Reading a loop-rich protein surface, one mutation at a time

Some binding sites offer a neat groove. This one is mostly loops, and it poses a mixed chemical problem: greasy and aromatic side chains lie beside exposed backbone, with a few charged groups around them. A binder has to cover the greasy parts, satisfy the polar backbone and deal with the charges, all with one small surface.

The target is a DUF192 domain-containing protein from Nitrosomonas, and the binder is an 89-residue helical minibinder. Every structure and every binding effect described here is computed; nothing has been measured in a laboratory.

Target sequence: MELDIQGHIITAELAETASARTTGLMHRTHLPEDVGMFFIFPVAGIHCMWMQNILIPLSVAFLDESRKIINLARMQPETLTPHCSTSAAKYALEMNINWFDERKIKAGDKVVTIPAKADRQ
Starting binder sequence: SKEEILEDAVEDMFGGRNLFPGSVEKQVKLILSQVEAAMEQLGVTKEEVKEQMKLNMEEIIENHAKLYSEEFVEFLKKVFKKVLEELSK

Co-folded model of the target and the binder:
């Protein structure tokens, strides 16, 4: 799926099943610059992530139900430290570790889903 | 369906990204807050959550045993048991 964050377009793999969310980006040795993973949780709530079996450095943005960034965390590969949303999150977006900082994306910014080819509705 | 979402939520609570090593007490507290959110948003009861946990238990344990140490699998079992106990009060 394609997302727009402050005019920056990314392509995200979708993780919307328990299996897909658990696997995440495990075992990946490379992630292209503007490619990430968009997580859809079944219930909005405090959600945590850790980096077991994840080999590349990532950043996560936790998003509320309106897809506004709640908080961000930088996550080092294979570390045991949990990284959690600070309030109820419905989504998360994982990108390469410096992606958000390099673009000055911060808490409060919105992640906009780009419809595939919506002519009109 | 509500049933499919509950199954997914229970898998997520005990899944590889949400279950992390450390304090059993802290992990149980986190999961119980997620159970409360699921009950409110899905309109399910504590009993329905408990039943779903029991249905998922063997697969969750087996999947963790393939990926993690025996010590971490024992941590998972302690967390599972304690959450069930708290939901039975």
């Amino acid at each position: 799926m394609e997302l727009d964050i402050q005019g920056h377009i990314i392509t995200a793999e979708l993780a919307e099943t328990a299996s897909a969310r658990t696997t995440g980006l495990m075992h990946r040795t490379h992630l292209p610059e503007d490619v990430g993973m968009f997580f859809i949780f079944p219930v909005a709530g405090i959600h945590c992530m850790w980096m077991q079996n994840i080999l590349i450095p990532l950043s996560v943005a936790f998003l509320d139900e309106s897809r506004k960034i709640i908080n961000l965390a930088r996550m080092q590969p294979e570390t045991l430290t949990p990284h959690c949303s600070t309030s109820a999150a419905k989504y998360a977006l994982e990108m390469n570790i410096n992606w958000f900082d390099e673009r000055k994306i911060k808490a409060g910014d919105k992640v906009v889903t780009i419809p595939a080819k919506a002519d009109r509705q | 369906s509500k049933e499919e979402i509950l199954e997914d939520a229970v898998e997520d609570m005990f899944g590889g990204r949400n279950l992390f090593p450390g304090s059993v007490e802290k992990q149980v507290k986190l999961i119980l807050s997620q159970v409360e959110a699921a009950m409110e948003q899905l309109g399910v009861t504590k009993e329905e959550v408990k039943e779903q946990m029991k249905l998922n238990m063997e697969e969750i344990i087996e999947n963790h045993a393939k990926l993690y140490s025996e010590e971490f699998v024992e941590f998972l079992k302690k967390v599972f048991k304690k959450v069930l106990e708290e939901l039975s009060k």

On the target, the site includes Arg21 and Thr22 on a helix, Glu94 on a strand, and two loop stretches, Phe41 to Ala44 and Ile46 to Ile54, with Trp50 in the second. The starting binder meets them with helix 1, the loop after it, helix 2, and the region where helix 3 passes into helix 4. Each candidate below is compared with the working design, meaning the best one so far.

The first candidate carries R17N, in the loop after helix 1. Arg17 of the binder lies against the target's Thr22 and Met49, hydrogen-bonds through its side chain to the backbone of Trp50, and forms a salt bridge with Glu94. Predicted affinity is lower, so Arg17 stays. In the model Asn17 touches only Arg21 of the target, and nearby contacts with Pro42 and Trp50 also disappear. Asparagine is shorter and uncharged, so it probably cannot replace the salt bridge.

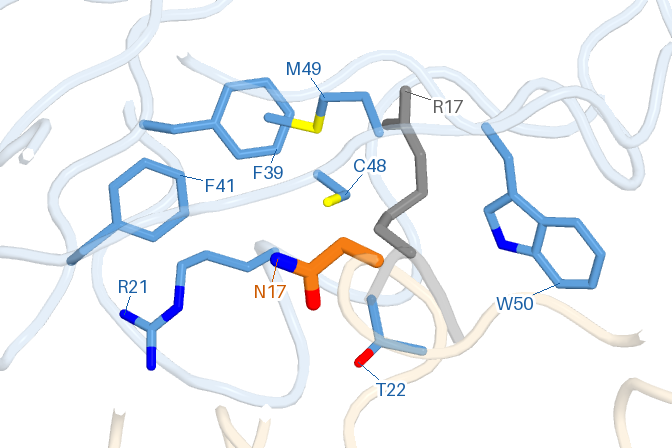
R17N in close-up, with the old side chain in gray, the new one in orange and target residues, including Arg21, Thr22, Met49 and Trp50, in blue. Each close-up shows one of several predicted models, with close polar atoms joined by dashes; the discussion ignores those that don't recur across predictions.

Another candidate combines F20A/Q34N/F72Y. Phe20, in the same loop, covers the target's Cys48, Trp50 and Pro82; Gln34, on helix 2, hydrogen-bonds to the backbone of Ile46; Phe72, on helix 4, rests on Trp50. Predicted affinity is higher, and all three mutations enter the working design. Ala20 still meets Trp50 and Pro82, Asn34 keeps the bond to Ile46, and Tyr72 stays on Trp50. The binder's Asn18 also gains a side-chain hydrogen bond to the backbone of Cys48, though a few other contacts are lost. Which mutation helps cannot be read from this candidate alone.

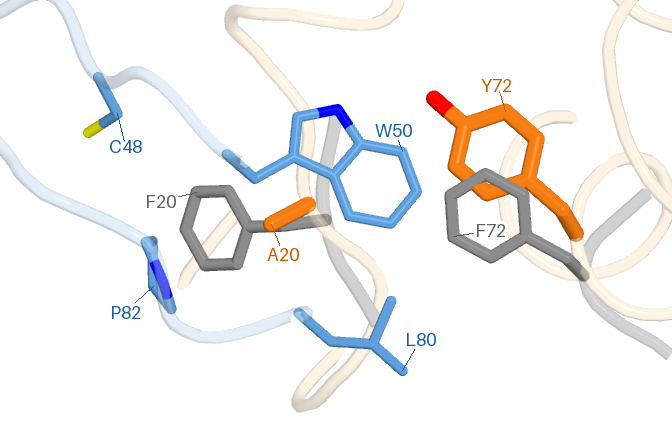
F20A and F72Y in close-up, with Cys48, Trp50, Leu80 and Pro82 of the target.

G16K changes the glycine just before Arg17. Gly16 has no side chain to offer, but its backbone hydrogen-bonds to the target's Trp50. With lysine there, predicted affinity is lower, and the glycine is kept. The backbone bond survives and Lys16 reaches Thr22, but Arg17 loses its own contact with Thr22, and Ala38 of the binder comes away from Val43. The bulky new side chain may simply be crowding its neighbor.

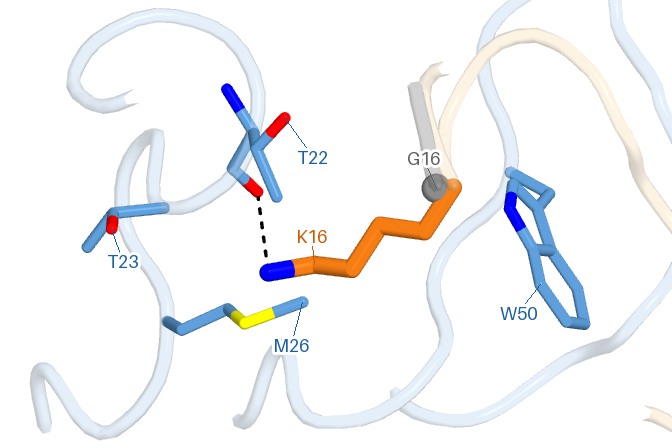
G16K in close-up, with Thr22, Thr23, Met26 and Trp50 of the target.

A20F puts the original phenylalanine back into the working design, where Ala20 sits against the target's Trp50 and Pro82. Predicted affinity is lower, so alanine remains. Phe20 regains Cys48 and keeps the other two contacts, yet Asp12 no longer rests on Arg21, and the backbone hydrogen bond from the binder's Leu67 to Asn53 is lost. Greater local coverage evidently isn't enough here. The result also suggests that alanine at position 20 contributes to the earlier gain.

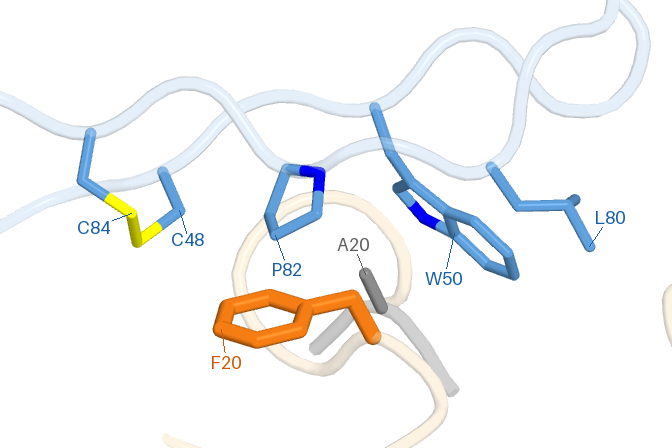
A20F in close-up, with Cys48, Trp50, Leu80, Pro82 and Cys84 of the target.

E11M/D12A/A38D alters two helices together. On helix 1, Glu11 touches the target's Ala18, while Asp12 pairs with Arg21 and also meets Pro42; on helix 2, Ala38 sits on Val43. The combination has lower predicted affinity and is set aside. Met11 still touches Ala18, Ala12 keeps only Pro42, and Asp38 makes little contact with Val43. Losing the polar partner for Arg21 is a plausible cost, but the three effects can't be separated here.

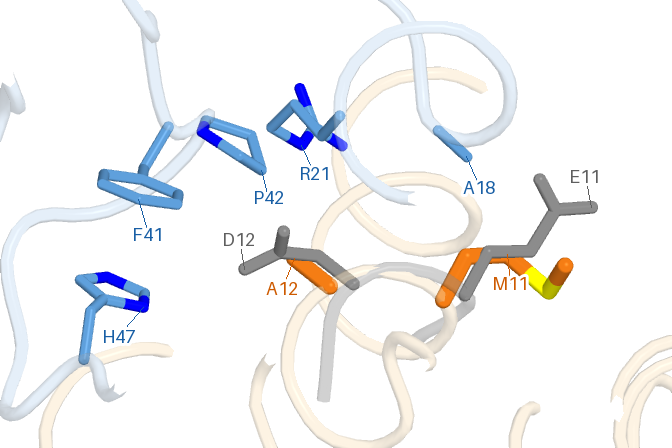
D12A and E11M in close-up, with Ala18, Arg21, Phe41, Pro42 and His47 of the target.

R17E/A20I/Y72H returns to the loop and helix 4. Arg17 holds its salt bridge with the target's Glu94 and its bonds to Trp50, Ala20 touches Trp50 and Pro82, and Tyr72 lies on Trp50. This time predicted affinity is much lower, and none of the three is carried forward. Glu17 touches only Met49, Ile20 only Pro82, while His72 stays on Trp50. Reversing the charge opposite Glu94 would be expected to hurt, although the other two mutations may share the blame.

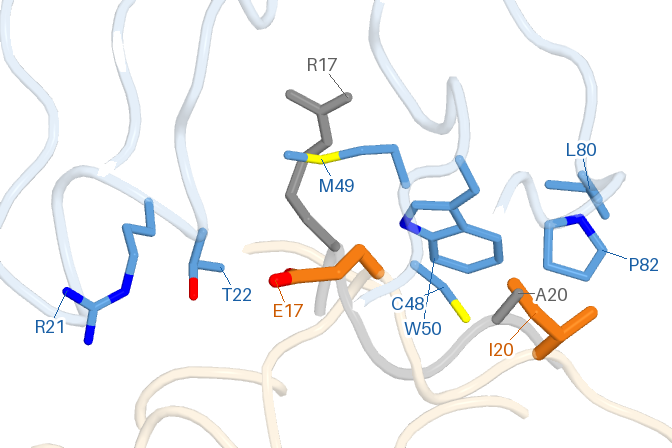
R17E and A20I in close-up, with target residues including Arg21, Met49, Trp50 and Pro82.

P21D replaces the loop proline that rests on the target's Trp50. Predicted affinity is lower, and Pro21 stays. Asp21 finds no lasting partner on the target. Ala20 also loses Trp50, Tyr68 loses Met26, and the backbone bond from Leu67 to Asn53 disappears. A charged side chain is a poor substitute for a greasy one beside tryptophan, which probably explains part of the loss.

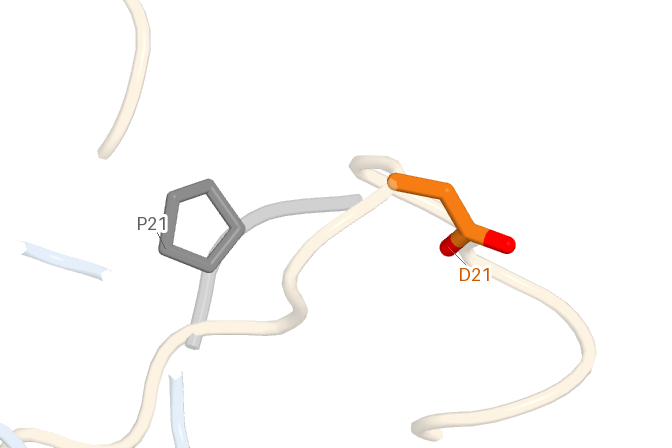
P21D in close-up, with the old binder laid onto the new pose and no target residue close enough to be drawn.

N18L tests the loop residue whose side chain hydrogen-bonds to the backbone of the target's Cys48. Leucine brings lower predicted affinity, so Asn18 is retained. Leu18 settles against Phe41 instead, a reasonable greasy contact, but it cannot make the hydrogen bond. That exchange seems unfavorable, perhaps because the polar backbone at Cys48 is left without its partner.

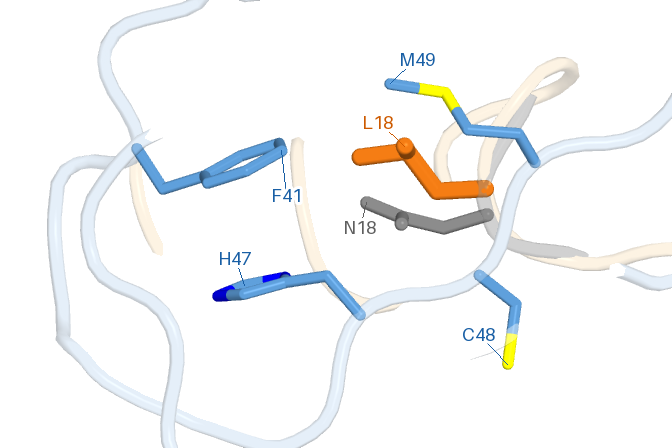
N18L in close-up, with Phe41, His47, Cys48 and Met49 of the target.

Y68N moves to the loop between helices 3 and 4, where Tyr68 spreads over the target's Met26, Trp50 and Gln52. Predicted affinity is lower with asparagine, and the tyrosine is kept. Asn68 gains a hydrogen bond to Gln52 but gives up Met26 and Trp50, and the bond from Leu67 to Asn53 goes as well. A small polar side chain likely covers too little of this greasy patch.

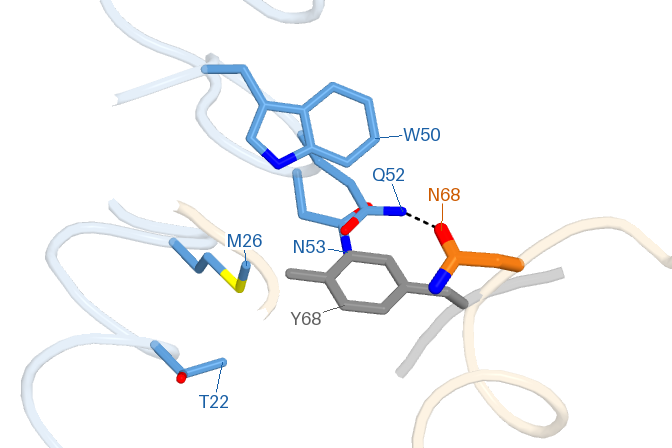
Y68N in close-up, with Thr22, Met26, Trp50, Gln52 and Asn53 of the target.

Y68F asks a narrower question at the same position: the aromatic ring remains, and only the hydroxyl goes. Predicted affinity is about the same, and the working design keeps Tyr68. Phe68 touches the same three target residues, Met26, Trp50 and Gln52. Taken with the asparagine result, this suggests that the ring matters here and the hydroxyl adds little.

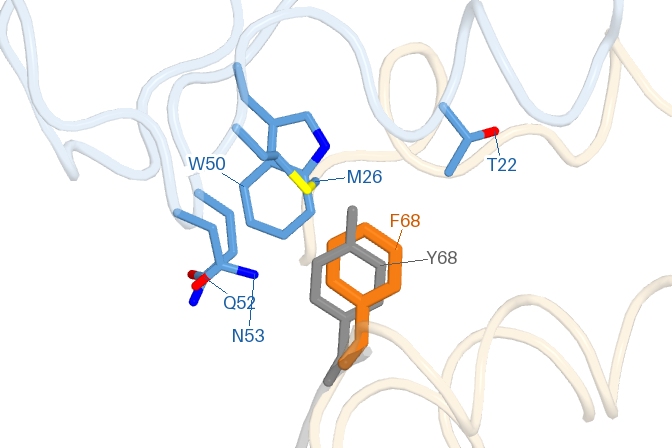
Y68F in close-up, with Thr22, Met26, Trp50, Gln52 and Asn53 of the target.

H64M changes a helix 3 residue that has no steady contact with the target. Predicted affinity is higher, and Met64 joins the working design. The new side chain only grazes Thr22. Elsewhere, Ile5 of the binder regains Pro42 and Pro21 regains Leu80, while Asp12 keeps its salt bridge with Arg21 but packs less closely against it. These modest shifts don't clearly account for the gain.

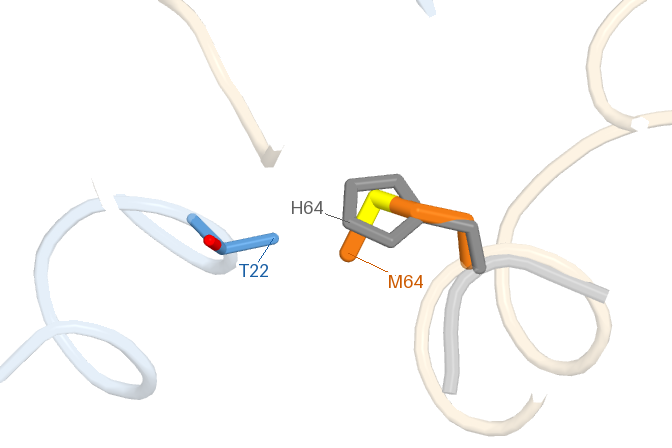
H64M in close-up, with Thr22 of the target.

D12Q revisits helix 1. Asp12 forms a salt bridge with the target's Arg21, hydrogen-bonds to His47 and touches Pro42. Predicted affinity is higher with glutamine, which becomes part of the working design. Gln12 trades the salt bridge for a hydrogen bond to Arg21 and lies against Arg21, Phe41, Pro42 and His47. Its longer, uncharged side chain may repay the lost charge pairing with broader contact.

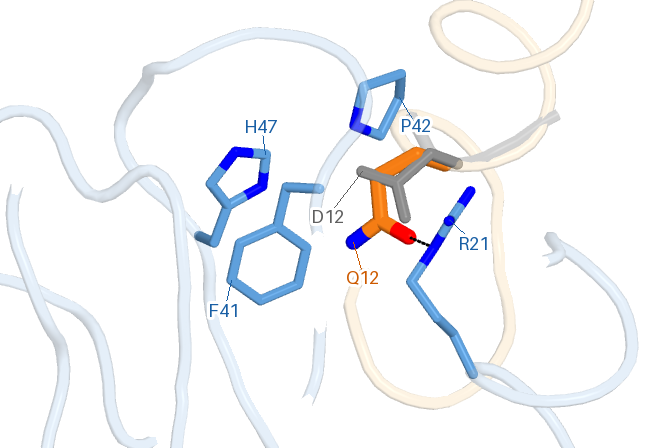
D12Q in close-up, with Arg21, Phe41, Pro42 and His47 of the target.

A38E changes the small helix 2 residue that sits on the target's Val43. Predicted affinity is lower, and Ala38 stays. Glu38 still touches Val43, so the contact itself isn't lost. A charged group beside a greasy valine is a likely drawback, and this agrees with the earlier combination that contained aspartate at the same position.

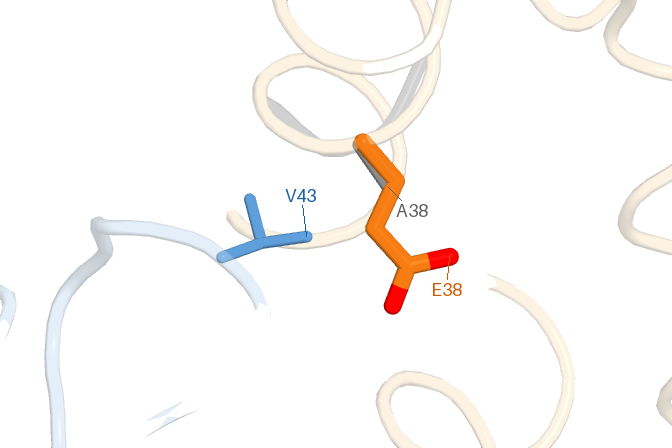
A38E in close-up, with Val43 of the target.

D8L/A9S/E11N rewrites one stretch of helix 1. Asp8 has a salt bridge with the target's Arg21 and touches Pro42, Ala9 also meets Pro42, and Glu11 rests on Ala18. Predicted affinity is much lower, and all three are dropped. Leu8 retains Pro42 but not the salt bridge, Ser9 shifts to Val43, and Asn11 hardly reaches Ala18. The lost charge pairing is a sensible suspect, though no candidate tests Asp8 by itself.

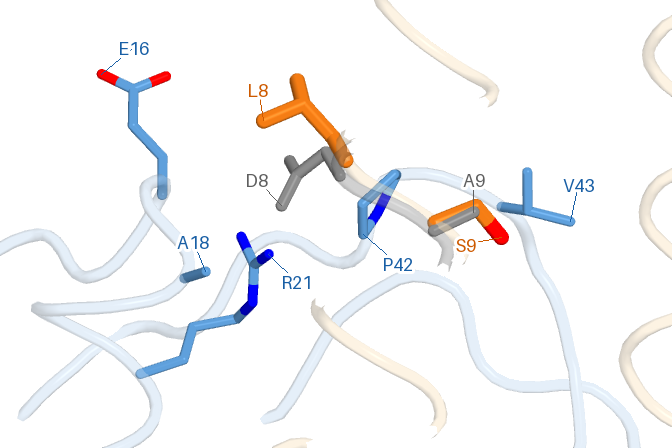
D8L and A9S in close-up, with Glu16, Ala18, Arg21, Pro42 and Val43 of the target.

R17F offers an aromatic ring in place of Arg17, which in the working design touches the target's Thr22, Met49 and Ile54, bonds to Trp50 through both backbone and side chain, and pairs with Glu94. Predicted affinity is much lower, so the arginine remains. Phe17 has no lasting contact with the target, and the neighboring bonds from Gly16 to Trp50 and from Asn18 to Cys48 vanish too. A greasy ring cannot pair with Glu94, which is probably central to the loss.

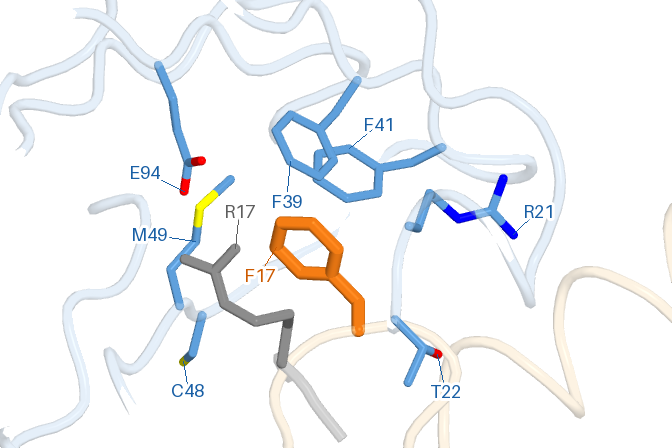
R17F in close-up, with target residues including Thr22, Phe41, Met49 and Glu94.

Q41Y, on helix 2, replaces a glutamine that touches the target's Val43 and Ala44 and hydrogen-bonds to the backbone of Ala44. Predicted affinity barely moves, and Gln41 is kept. Tyr41 holds on to Val43 but loses Ala44 and its bond, while Ala38 and Leu42 lose Val43. Those losses might be expected to cost something, and the contacts do not show what offsets them.

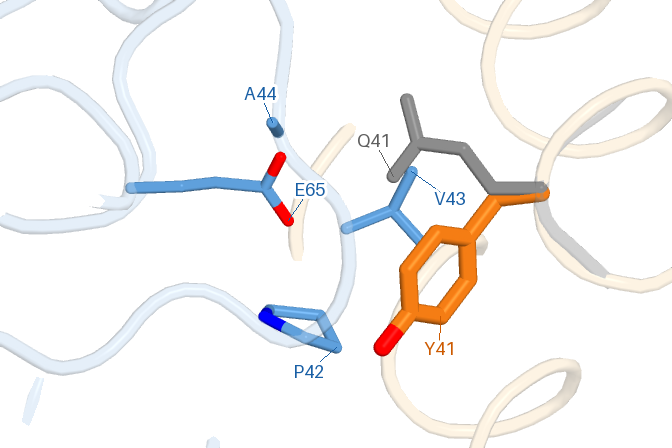
Q41Y in close-up, with Pro42, Val43, Ala44 and Glu65 of the target.

R17L/A20K/P21T changes three loop positions at once. Arg17 provides the bonds to Trp50 and the salt bridge with Glu94, Ala20 touches Trp50 and Pro82, and Pro21 rests on Trp50. Predicted affinity is much lower, and the loop is left as it was. Leu17 makes only a faint contact with Trp50, Lys20 with Thr81, and Thr21 has none that lasts. Leucine cannot supply the charge that Arg17 provides, but the combination hides each mutation's share.

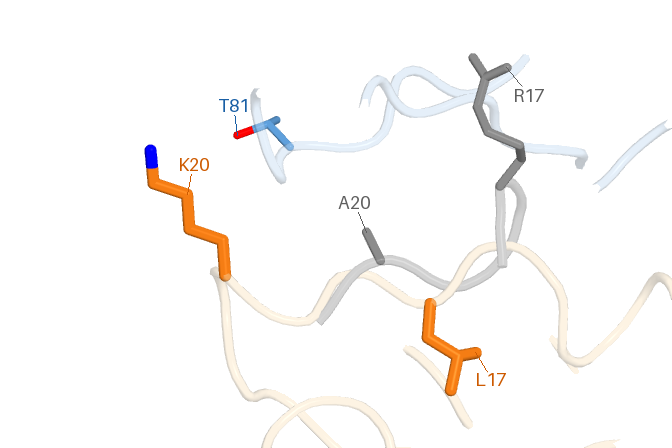
R17L and A20K in close-up, with the old binder laid onto the new pose and Thr81 of the target.

P21L keeps a greasy residue at position 21 but gives up the proline that touches the target's Trp50. Predicted affinity is lower, and Pro21 holds its place. Leu21 has no steady contact with the target, and the backbone-to-backbone bond between Arg17 and Trp50 is lost. Greasiness alone therefore seems insufficient; proline's rigid shape may help to hold the loop.

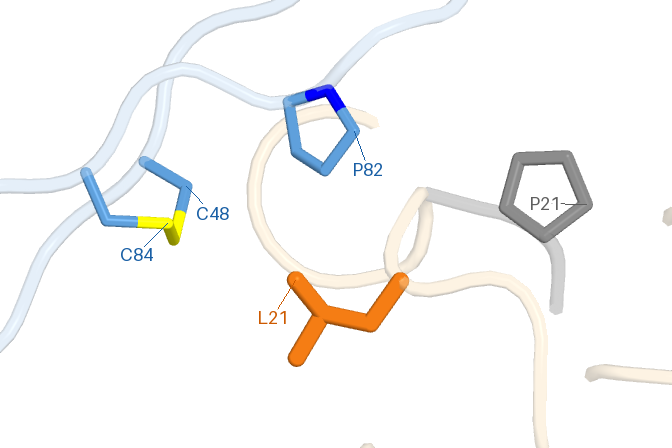
P21L in close-up, with the old binder laid onto the new pose and Cys48, Pro82 and Cys84 of the target.

The best design overall is therefore the one carrying D12Q/F20A/Q34N/H64M/F72Y. Its predicted affinity is much higher than that of the starting binder, and its modelled interface is confident.

Final binder sequence: SKEEILEDAVEQMFGGRNLAPGSVEKQVKLILSNVEAAMEQLGVTKEEVKEQMKLNMEEIIENMAKLYSEEYVEFLKKVFKKVLEELSK

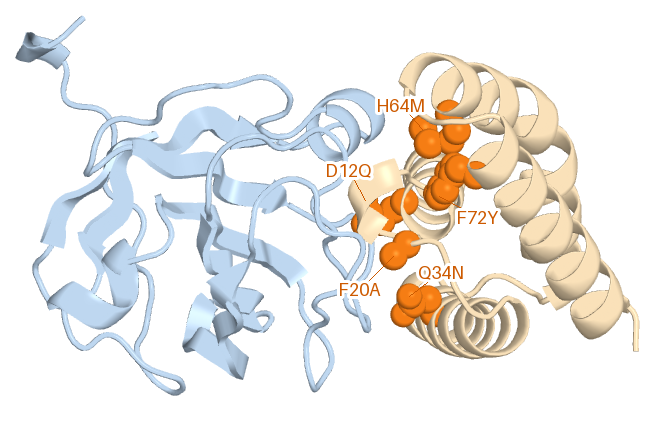
The whole final complex, with the target in pale blue, the binder in pale orange and the side chains that differ from the start as orange spheres.

What does this target want from a binder? Above all, the predictions favor an arginine at position 17, long and positively charged, able to reach the target's Glu94 and the backbone of Trp50. Asparagine and phenylalanine each lower predicted affinity there, and the combinations with glutamate or leucine fare badly too. Around it, the loop does best with Gly16, with Asn18 to bond the backbone of Cys48, with a small alanine at 20, and with Pro21 against Trp50.

On helix 1, an uncharged but polar glutamine at 12 suits the mixed surroundings of Arg21, Phe41, Pro42 and His47 better than aspartate does. Asp8 looks useful as a salt-bridge partner for Arg21, but the evidence comes only from a combination. On helix 2, position 38 favors small, uncharged alanine beside Val43, while position 41 accepts glutamine or tyrosine. Position 68 calls for an aromatic ring over Met26 and Trp50, with or without a hydroxyl. Methionine at 64 is favored over histidine for reasons the contacts leave unclear, and the separate contributions of Asn34 and Tyr72 remain unknown.

The things to avoid follow from this: losing the positive charge at 17, placing acidic groups at 21 or 38, and filling position 20 with a bulky ring just to gain contact. A new contact is worth little, in these predictions, if it costs the loop its bonds to the target's backbone.